# Reshaping a nanobody against NblA

The target is NblA, a small cyanobacterial protein involved in breaking down light-harvesting phycobilisomes.

Target sequence: MMKTQTLLPQFTIAELVFQVYHSGLLTPTHRQQLKTALLNDCLTEEDQTAINRLLHAVRRGWLKVVD

Starting nanobody, 126 residues: QVQLVESGGGLVQAGGSLRLSCAASGNISSSYSVGWYRQTPGSQRELVATIIITKSNYAGNTNYVDSVKGRFTISGDNAKNTVYLQMSSLKPEDTAVYYCNLLKLSSRSGDVYSYWGQGTQVTVSS

Structure prediction before any mutation:
């Protein structure tokens, strides 16, 4: 099985957060973008905080995970 | 605290155009997003269009629901802290109260704060 990571479209963490909050939905594309960001050790402290807060909202059920 | 005022709604015949405005005042961060939503009686508000403005993209990243693509355009005027929804080729099914929503991202806490305008009625007659 070939594991090829395709580069995702350019995004900022703020853009991802706003997209999710407007829709109330965390999509497979959003989850892939989050995975890519978390593997990146160049995240700013602000970005890390925003991601952690978004994931907290998902765990609390405030945002709907969709497939 | 952010305050929003919508304007530009009204009555228009099918095929016509309107431009809605969402003027924001108060403490707006360098990264924020405005969404236009619409609601008919007895239904939930539905998203129509968004613009996301960040330090790396001051022109804004826009998105639309399929039913308005090619007919509606969302844009921002940062000098006036105002976001617009240009609506063209209007249809009777676009009749609704239109609301703007501003999301503000706190860089310190990562919290998202949400602010709503009062709404502006758009009525499209056949």
């Amino acid at each position: 099985m070939m594991k090829t990571q395709t580069l995702l479209p350019q995004f900022t963490i703020a853009e991802l957060v706003f997209q999710v909050y407007h829709s109330g939905l965390l999509t497979p594309t959003h989850r892939q973008q989050l995975k890519t960001a978390l593997l990146n050790d160049c995240l700013t402290e602000e970005d890390q905080t925003a991601i952690n807060r978004l994931l907290h909202a998902v765990r609390r059920g405030w945002l709907k995970v969709v497939d | 605290q952010v305050q929003l005022v919508e304007s530009g709604g009204g009555l228009v015949q099918a095929g016509g155009s309107l431009r809605l405005s969402c003027a924001a005042s108060g403490n707006i961060s360098s990264s924020y997003s405005v969404g236009w939503y619409r609601q008919t009686p007895g239904s939930q508000r539905e998203l129509v269009a968004t613009i996301i403005i960040t330090k790396s993209n001051y022109a804004g990243n826009t998105n639309y629901v399929d039913s308005v693509k090619g007919r509606f355009t969302i844009s921002g005027d940062n000098a006036k802290n105002t976001v617009y929804l240009q609506m063209s080729s209007l249809k009777p099914e676009d009749t609704a109260v239109y609301y703007c929503n501003l999301l503000k991202l706190s860089s310190r806490s990562g919290d998202v704060y949400s602010y709503w305008g009062q709404g502006t009625q758009v009525t499209v007659s056949s």

Numbering runs sequentially along each chain, without an antibody scheme. The site is mostly helical. One stretch of the target presents Ala14, Glu15, Phe18, Tyr21 and His22, and another presents Glu46, Thr49, Ala50 and Arg53. The nanobody meets it with all three CDR loops and framework Tyr37.

Every structure and every effect on binding here is computed, not measured. Each step makes replacements in the incumbent, the best nanobody so far, and is compared with it.

## Step 1: Leu103Ala and Ser107His

In CDR3, Leu103 rests against target Phe18, Tyr21 and His22, and Ser107 against target Glu46. With alanine and histidine in their places, the modelled interface deteriorates.

His107 still meets Glu46, but Ala103 falls short of His22, and binder Tyr37 loses its hydrogen bond to that residue's backbone. New hydrogen bonds from binder Asn101 and Ser114 to target Tyr21 do not compensate. Reduced hydrophobic packing is a plausible cause, though the histidine may contribute.

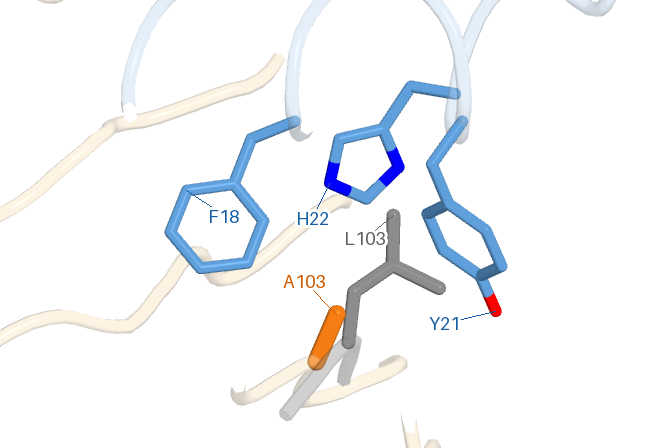
Leu103Ala beside target Phe18, Tyr21 and His22, with the old side chain gray, the new one orange and target residues blue. Here and below, any dashes link polar atoms that lie close in one sampled model; the description keeps to bonds found in a majority of the models.

## Step 2: Gly35Leu and Gly110Met

Gly35 in CDR1 grazes target His22, while Gly110 in CDR3 lightly brushes target Thr49, Ala50 and Arg53. The modelled interface deteriorates sharply, leaving no reliable pose. Either glycine may occupy a space too tight for a side chain.

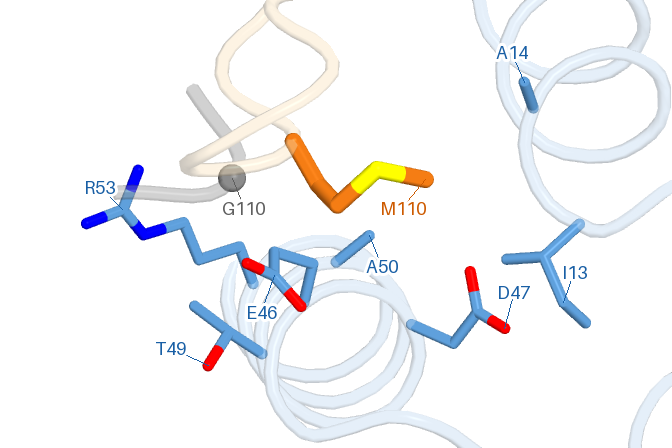
Gly110Met near target Glu46, Thr49, Ala50 and Arg53.

## Step 3: Lys55Arg and Ser106Asp

Neither Lys55 in CDR2 nor Ser106 in CDR3 touches the target consistently. The modelled interface improves, and both replacements enter the incumbent.

The new residues also lack steady contacts, although binder Ser31 now meets target Phe18. The contacts do not readily explain the gain, and neither replacement can be credited alone.

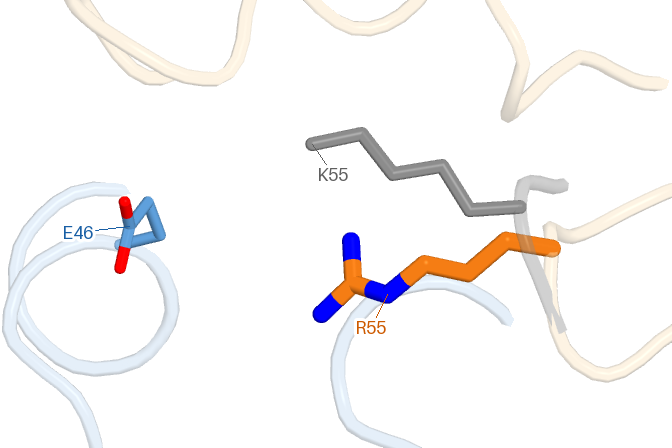
Lys55Arg, shown with target Glu46.

## Step 4: Ser31Tyr

Ser31 in CDR1 lies against target Phe18. With tyrosine here, the modelled interface is essentially unchanged, and the incumbent stays. Tyr31 contacts target Ala14 instead, apparently trading one contact for another of similar value.

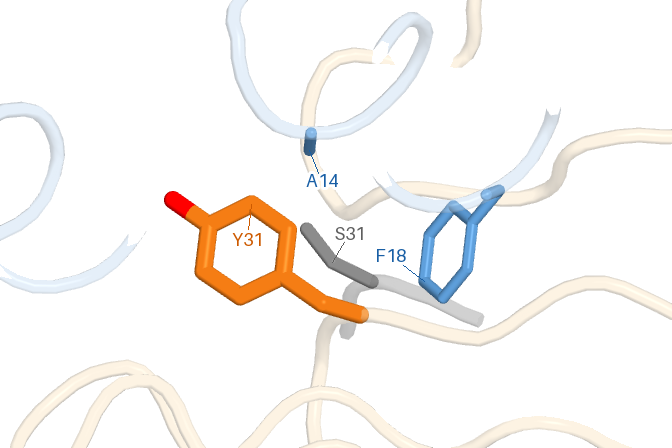
Ser31Tyr near target Ala14 and Phe18.

## Step 5: Gly110Ala and Val112Ile

Both replacements add one carbon in CDR3, where Gly110 skims target Thr49, Ala50 and Arg53 and Val112 leans on target Tyr21. A large deterioration of the modelled interface follows, and the nanobody cannot be placed with confidence. As in step 2, the loop may need glycine's small size or backbone freedom, but crowding by Ile112 is also possible.

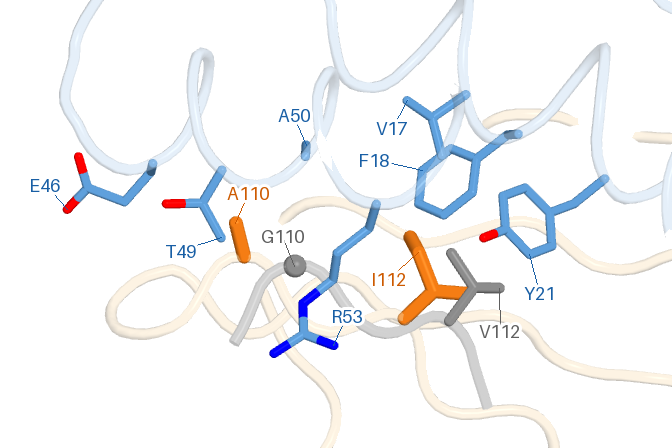
Gly110Ala and Val112Ile with target Tyr21, Thr49, Ala50 and Arg53.

## Step 6: Ser33Ala and Asn57Gly

Ser33 in CDR1 touches target Phe18 and hydrogen-bonds to target His22, whereas Asn57 in CDR2 has no lasting contact. The modelled interface deteriorates severely, with no dependable pose. Alanine lacks the hydroxyl for a side-chain hydrogen bond, which is the likelier explanation, though glycine could also loosen CDR2.

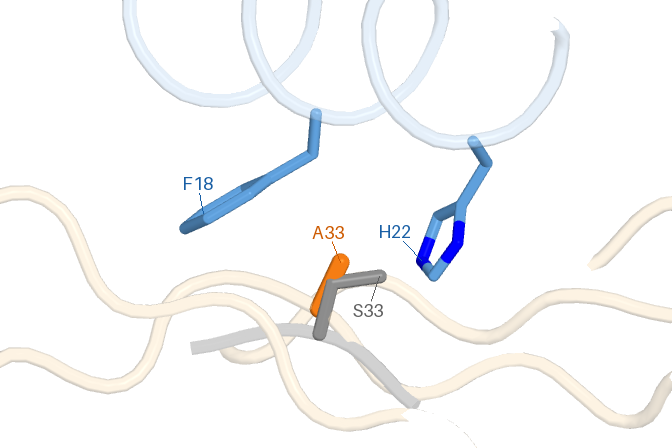
Ser33Ala, laid onto the earlier design's pose, beside target Phe18 and His22.

## Step 7: Gly35Ala and Leu105Ser

Gly35 sits just within reach of target His22, and Leu105 in CDR3 covers target Ala14 and Phe18. This pair makes the modelled interface deteriorate greatly.

Ala35 now presses on His22, while Ser105 keeps Phe18 but loses Ala14. A small polar residue probably covers this nonpolar patch poorly, and the added methyl at 35 may be unwelcome too.

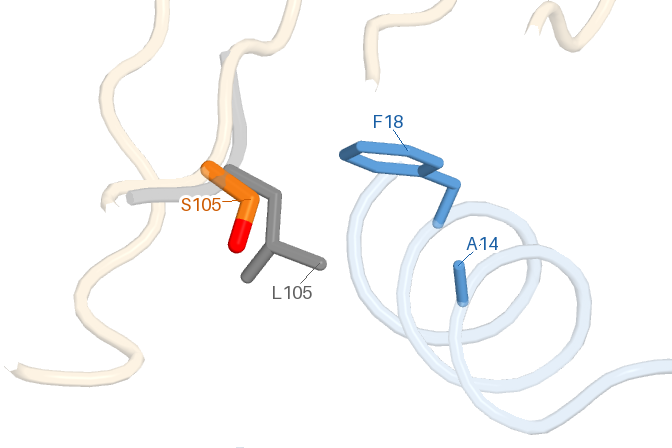
Leu105Ser beside target Ala14 and Phe18.

## Step 8: Ile52Phe

Ile52 in CDR2 packs against target Glu15 and Phe18. With phenylalanine, the modelled interface improves, and this design becomes the incumbent.

Phe52 keeps both contacts and extends to target Ala14. Binder Leu105 gains target Ala50, while binder Ser31 leaves Phe18. The broad, flat ring probably covers more of the helix than branched isoleucine does, and as the only replacement it earns the credit.

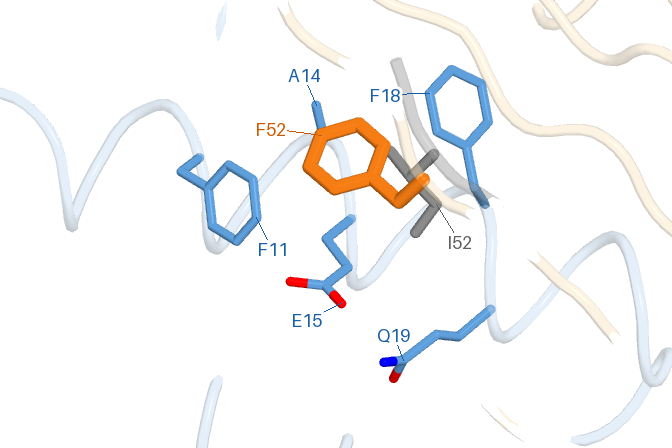
Ile52Phe among target Phe11, Ala14, Glu15, Phe18 and Gln19.

## Step 9: Phe52Tyr and Asn101Leu

Phe52 spans target Ala14, Glu15 and Phe18, and Asn101 in CDR3 has a faint contact with target His22. The modelled interface deteriorates drastically, and no trustworthy pose emerges. Tyrosine's hydroxyl may not fit, or leucine may disturb the polar surroundings of His22. The two cannot be separated here.

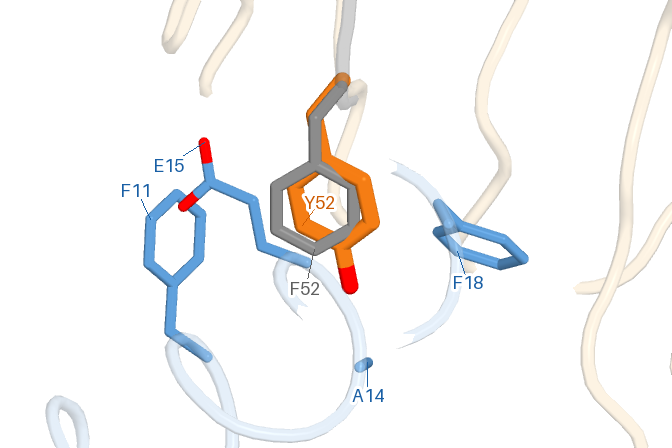
Phe52Tyr, laid onto the earlier design's pose, near target Phe11, Ala14, Glu15 and Phe18.

## Step 10: Leu103Arg

Arginine replaces the leucine nestled against target Phe18, Tyr21 and His22. This alone causes the modelled interface to deteriorate heavily, leaving the binding geometry uncertain. A long, charged side chain would be costly to bury among these rings. Together with step 1, this suggests a need for a medium-sized hydrophobic residue.

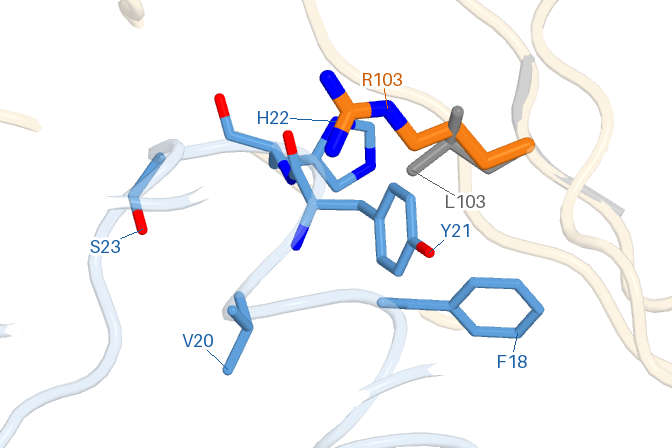
Leu103Arg, laid onto the earlier design's pose, with target Phe18, Tyr21 and His22.

## Step 11: Ser109Thr and Asp111Arg

In CDR3, Ser109 lightly touches target Thr49 and Arg53, and Asp111 forms a salt bridge with Arg53. The modelled interface improves, so both replacements are carried forward.

Thr109 makes a backbone hydrogen bond with Arg53, while Arg111 only grazes it. Losing a salt bridge and bringing like charges together would usually seem unfavorable. An exposed ion pair can be worth little in water, however, and the loop may now sit better. Which replacement helps is unresolved.

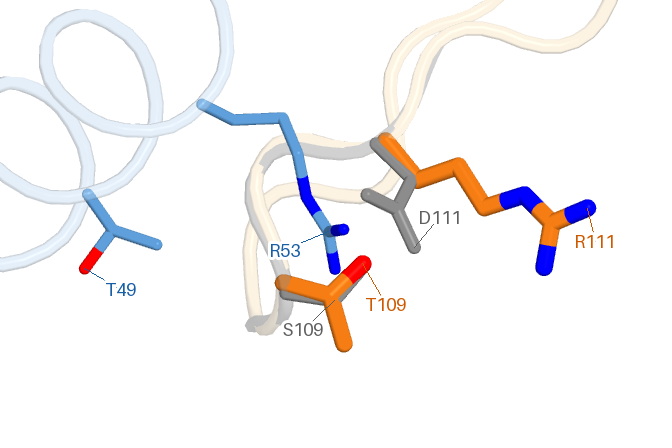
Ser109Thr and Asp111Arg near target Thr49 and Arg53.

## Step 12: Phe52Leu and Ser107Leu

Leucine replaces both Phe52, which lies over target Ala14, Glu15 and Phe18, and Ser107, which adjoins target Glu46. The result is a steep deterioration of the modelled interface, without a credible pose. Losing the ring may weaken packing, and a greasy side chain may suit the acidic Glu46 poorly.

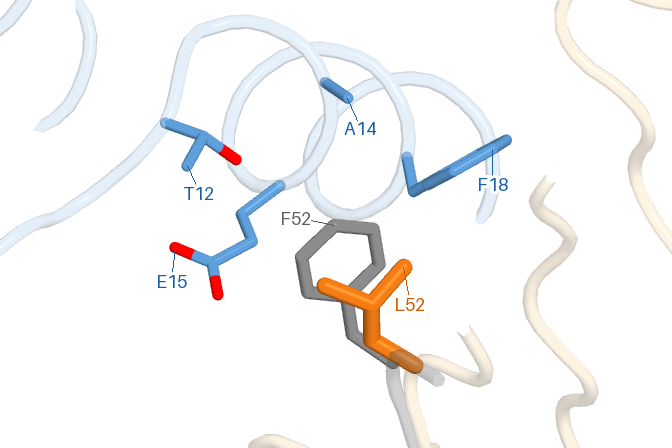
Phe52Leu with target Thr12, Ala14, Glu15 and Phe18.

## Step 13: Phe52Leu and Ile53Val

Here leucine replaces the ring on target Ala14, Glu15 and Phe18, and neighboring binder Ile53, which has no steady target contact, shortens to valine. The modelled interface deteriorates substantially.

The nanobody shifts, Leu52 misses Ala14, and framework Asn61 loses its packing against target Glu15. Leucine's shorter reach is a likely factor, though Val53 could alter the loop's support.

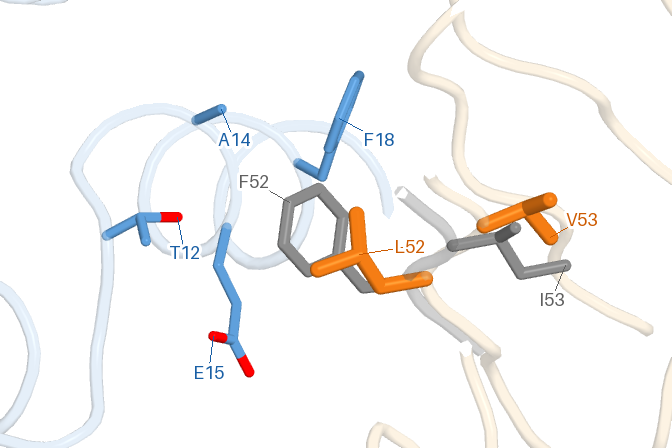
Phe52Leu and Ile53Val near target Ala14, Glu15 and Phe18.

## Step 14: Phe52Ser and Gly110Pro

Serine takes the place of Phe52 on target Ala14, Glu15 and Phe18, and proline that of Gly110 at the edge of target Thr49, Ala50 and Arg53. The modelled interface deteriorates by a wide margin.

Ser52 retains only Phe18. Pro110 meets target Asn52 and Arg53, and Arg53 also gains packing from binder Leu105 and backbone hydrogen bonds with binder Asp106 and Arg111. Binder Ser107 leaves target Glu46. The extra contacts apparently cannot offset the missing ring, a constrained CDR3, or both.

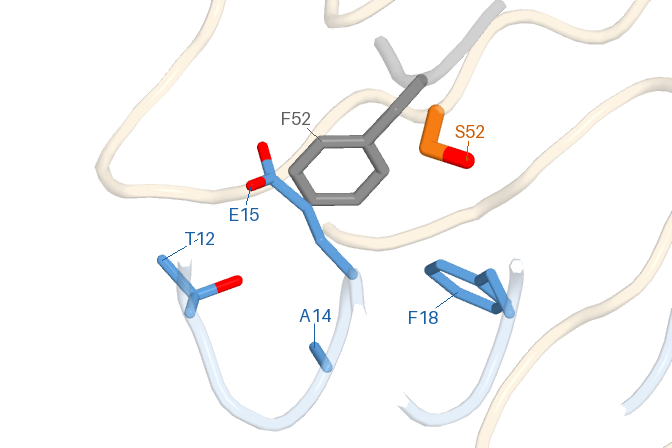
Phe52Ser beside target Ala14, Glu15 and Phe18.

## Step 15: Tyr32Leu

Tyr32 in CDR1 makes only glancing contact with target Phe18. On its replacement, the modelled interface deteriorates sharply and no convincing pose remains. So slight a contact does not explain this. The tyrosine may instead brace CDR1 and position the adjacent Ser33.

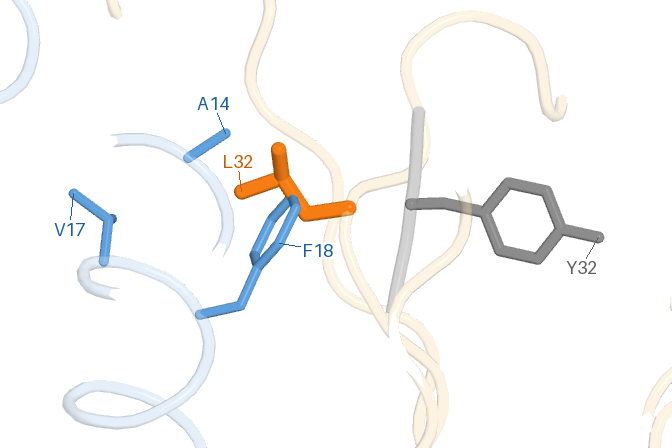
Tyr32Leu, laid onto the earlier design's pose, near target Ala14, Val17 and Phe18.

## Step 16: Gly35His and Arg111Asp

Binder Gly35 and Arg111 just brush target His22 and Arg53, respectively. With histidine at 35 and the original aspartate at 111, the modelled interface deteriorates severely.

Asp111 restores the salt bridge, and His35 packs against and hydrogen-bonds to His22. Binder Ser31 also gains target Phe18, and binder Phe52 gains target Gln19. However, His22 loses its hydrogen bond with binder Ser33, its backbone bond with binder Tyr37 and its packing with binder Thr50. Since earlier incumbents carry Asp111, the likelier cause is His35 displacing these partners.

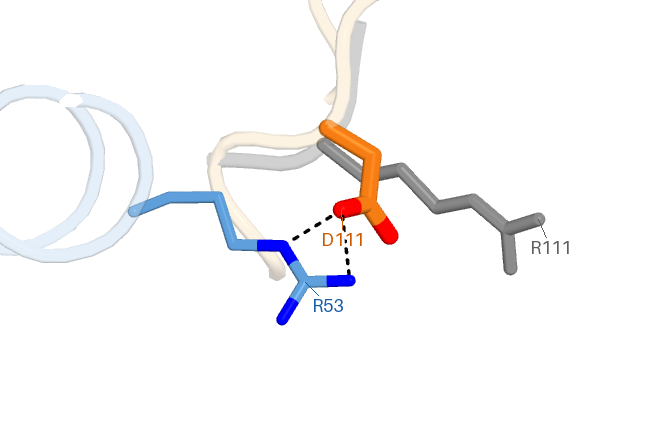
Arg111Asp beside target Arg53.

## Step 17: Ser33Ala and Phe52Ile

Ser33 touches target Phe18 and hydrogen-bonds to target His22, while Phe52 covers target Ala14, Glu15 and Phe18. The modelled interface deteriorates so far that no pose is reliable. Isoleucine supports a pose in earlier designs, so suspicion falls on Ala33, shared with step 6, probably compounded by the loss of the ring.

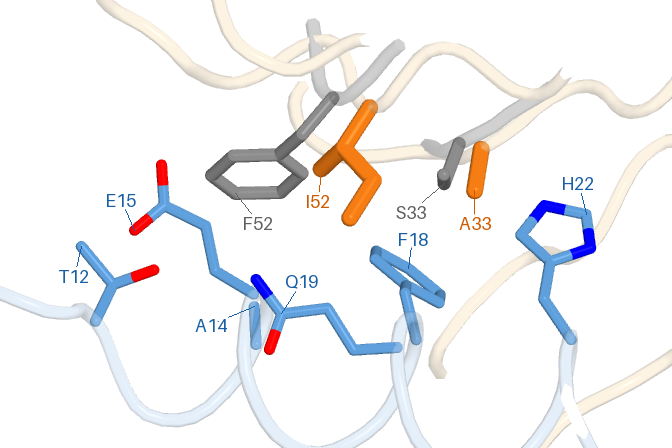
Phe52Ile and Ser33Ala with target Ala14, Glu15, Phe18 and His22.

## Step 18: Gly35Ala and Phe52Asn

Gly35 borders target His22, and Phe52 rests on target Ala14, Glu15 and Phe18. Alanine and asparagine bring a major deterioration of the modelled interface.

Ala35 hardly touches His22. Binder Asn52 hydrogen-bonds to Glu15 and packs against it and Phe18, but misses Ala14. The pose moves, separating binder Leu47 from target His22 and binder Leu103 from target Tyr21. A hydrogen bond seems a poor substitute for aromatic packing, although Ala35 may share the blame.

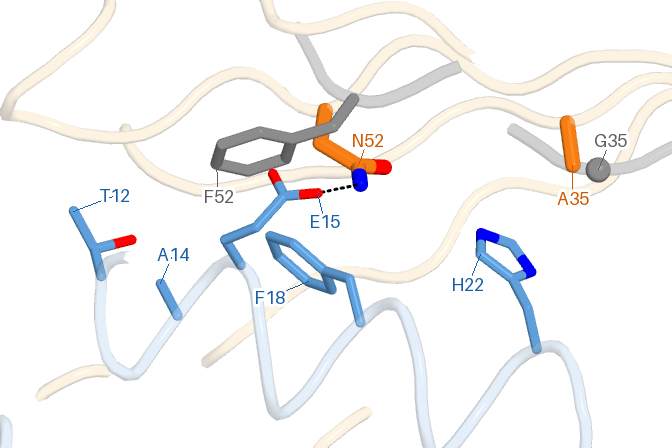
Phe52Asn and Gly35Ala with target Ala14, Glu15, Phe18 and His22.

## The overall best design

The incumbent from step 11 is the best, carrying Ile52Phe, Lys55Arg, Ser106Asp, Ser109Thr and Asp111Arg. Its modelled interface is greatly improved over the start and is predicted with confidence.

Final sequence: QVQLVESGGGLVQAGGSLRLSCAASGNISSSYSVGWYRQTPGSQRELVATIFITRSNYAGNTNYVDSVKGRFTISGDNAKNTVYLQMSSLKPEDTAVYYCNLLKLDSRTGRVYSYWGQGTQVTVSS

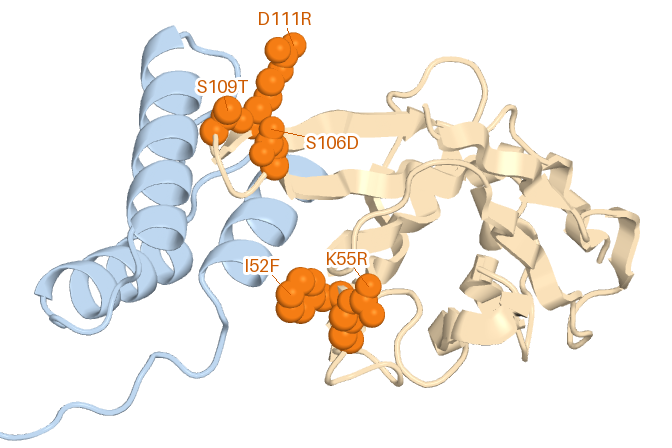
The whole final complex, with the target pale blue, the nanobody pale orange and side chains that differ from the start as orange spheres.

## What this target wants

The predictions favor hydrophobic coverage around target Phe18. On the binder, this means phenylalanine at 52 reaching target Ala14 and Glu15, leucine at 103 against target Phe18, Tyr21 and His22, and leucine at 105 over Ala14 and Phe18. Binder Val112 adds packing on Tyr21, and binder Asn61 hydrogen-bonds to Glu15.

Target His22 appears to prefer uncrowded polar partners, with hydrogen bonds from binder Ser33 and Tyr37 and packing from binder Leu47 and Thr50. On the other stretch, the favored design places Ser107 by target Glu46 and forms a backbone hydrogen bond between Thr109 and target Arg53, with no salt bridge there.

Single replacements argue against arginine at binder position 103 and leucine in place of Tyr32. Paired replacements suggest, less firmly, avoiding smaller or more polar residues at 52 and 105, loss of the Ser33 hydroxyl, and any side chain at Gly35 or Gly110, even when the change creates new contacts.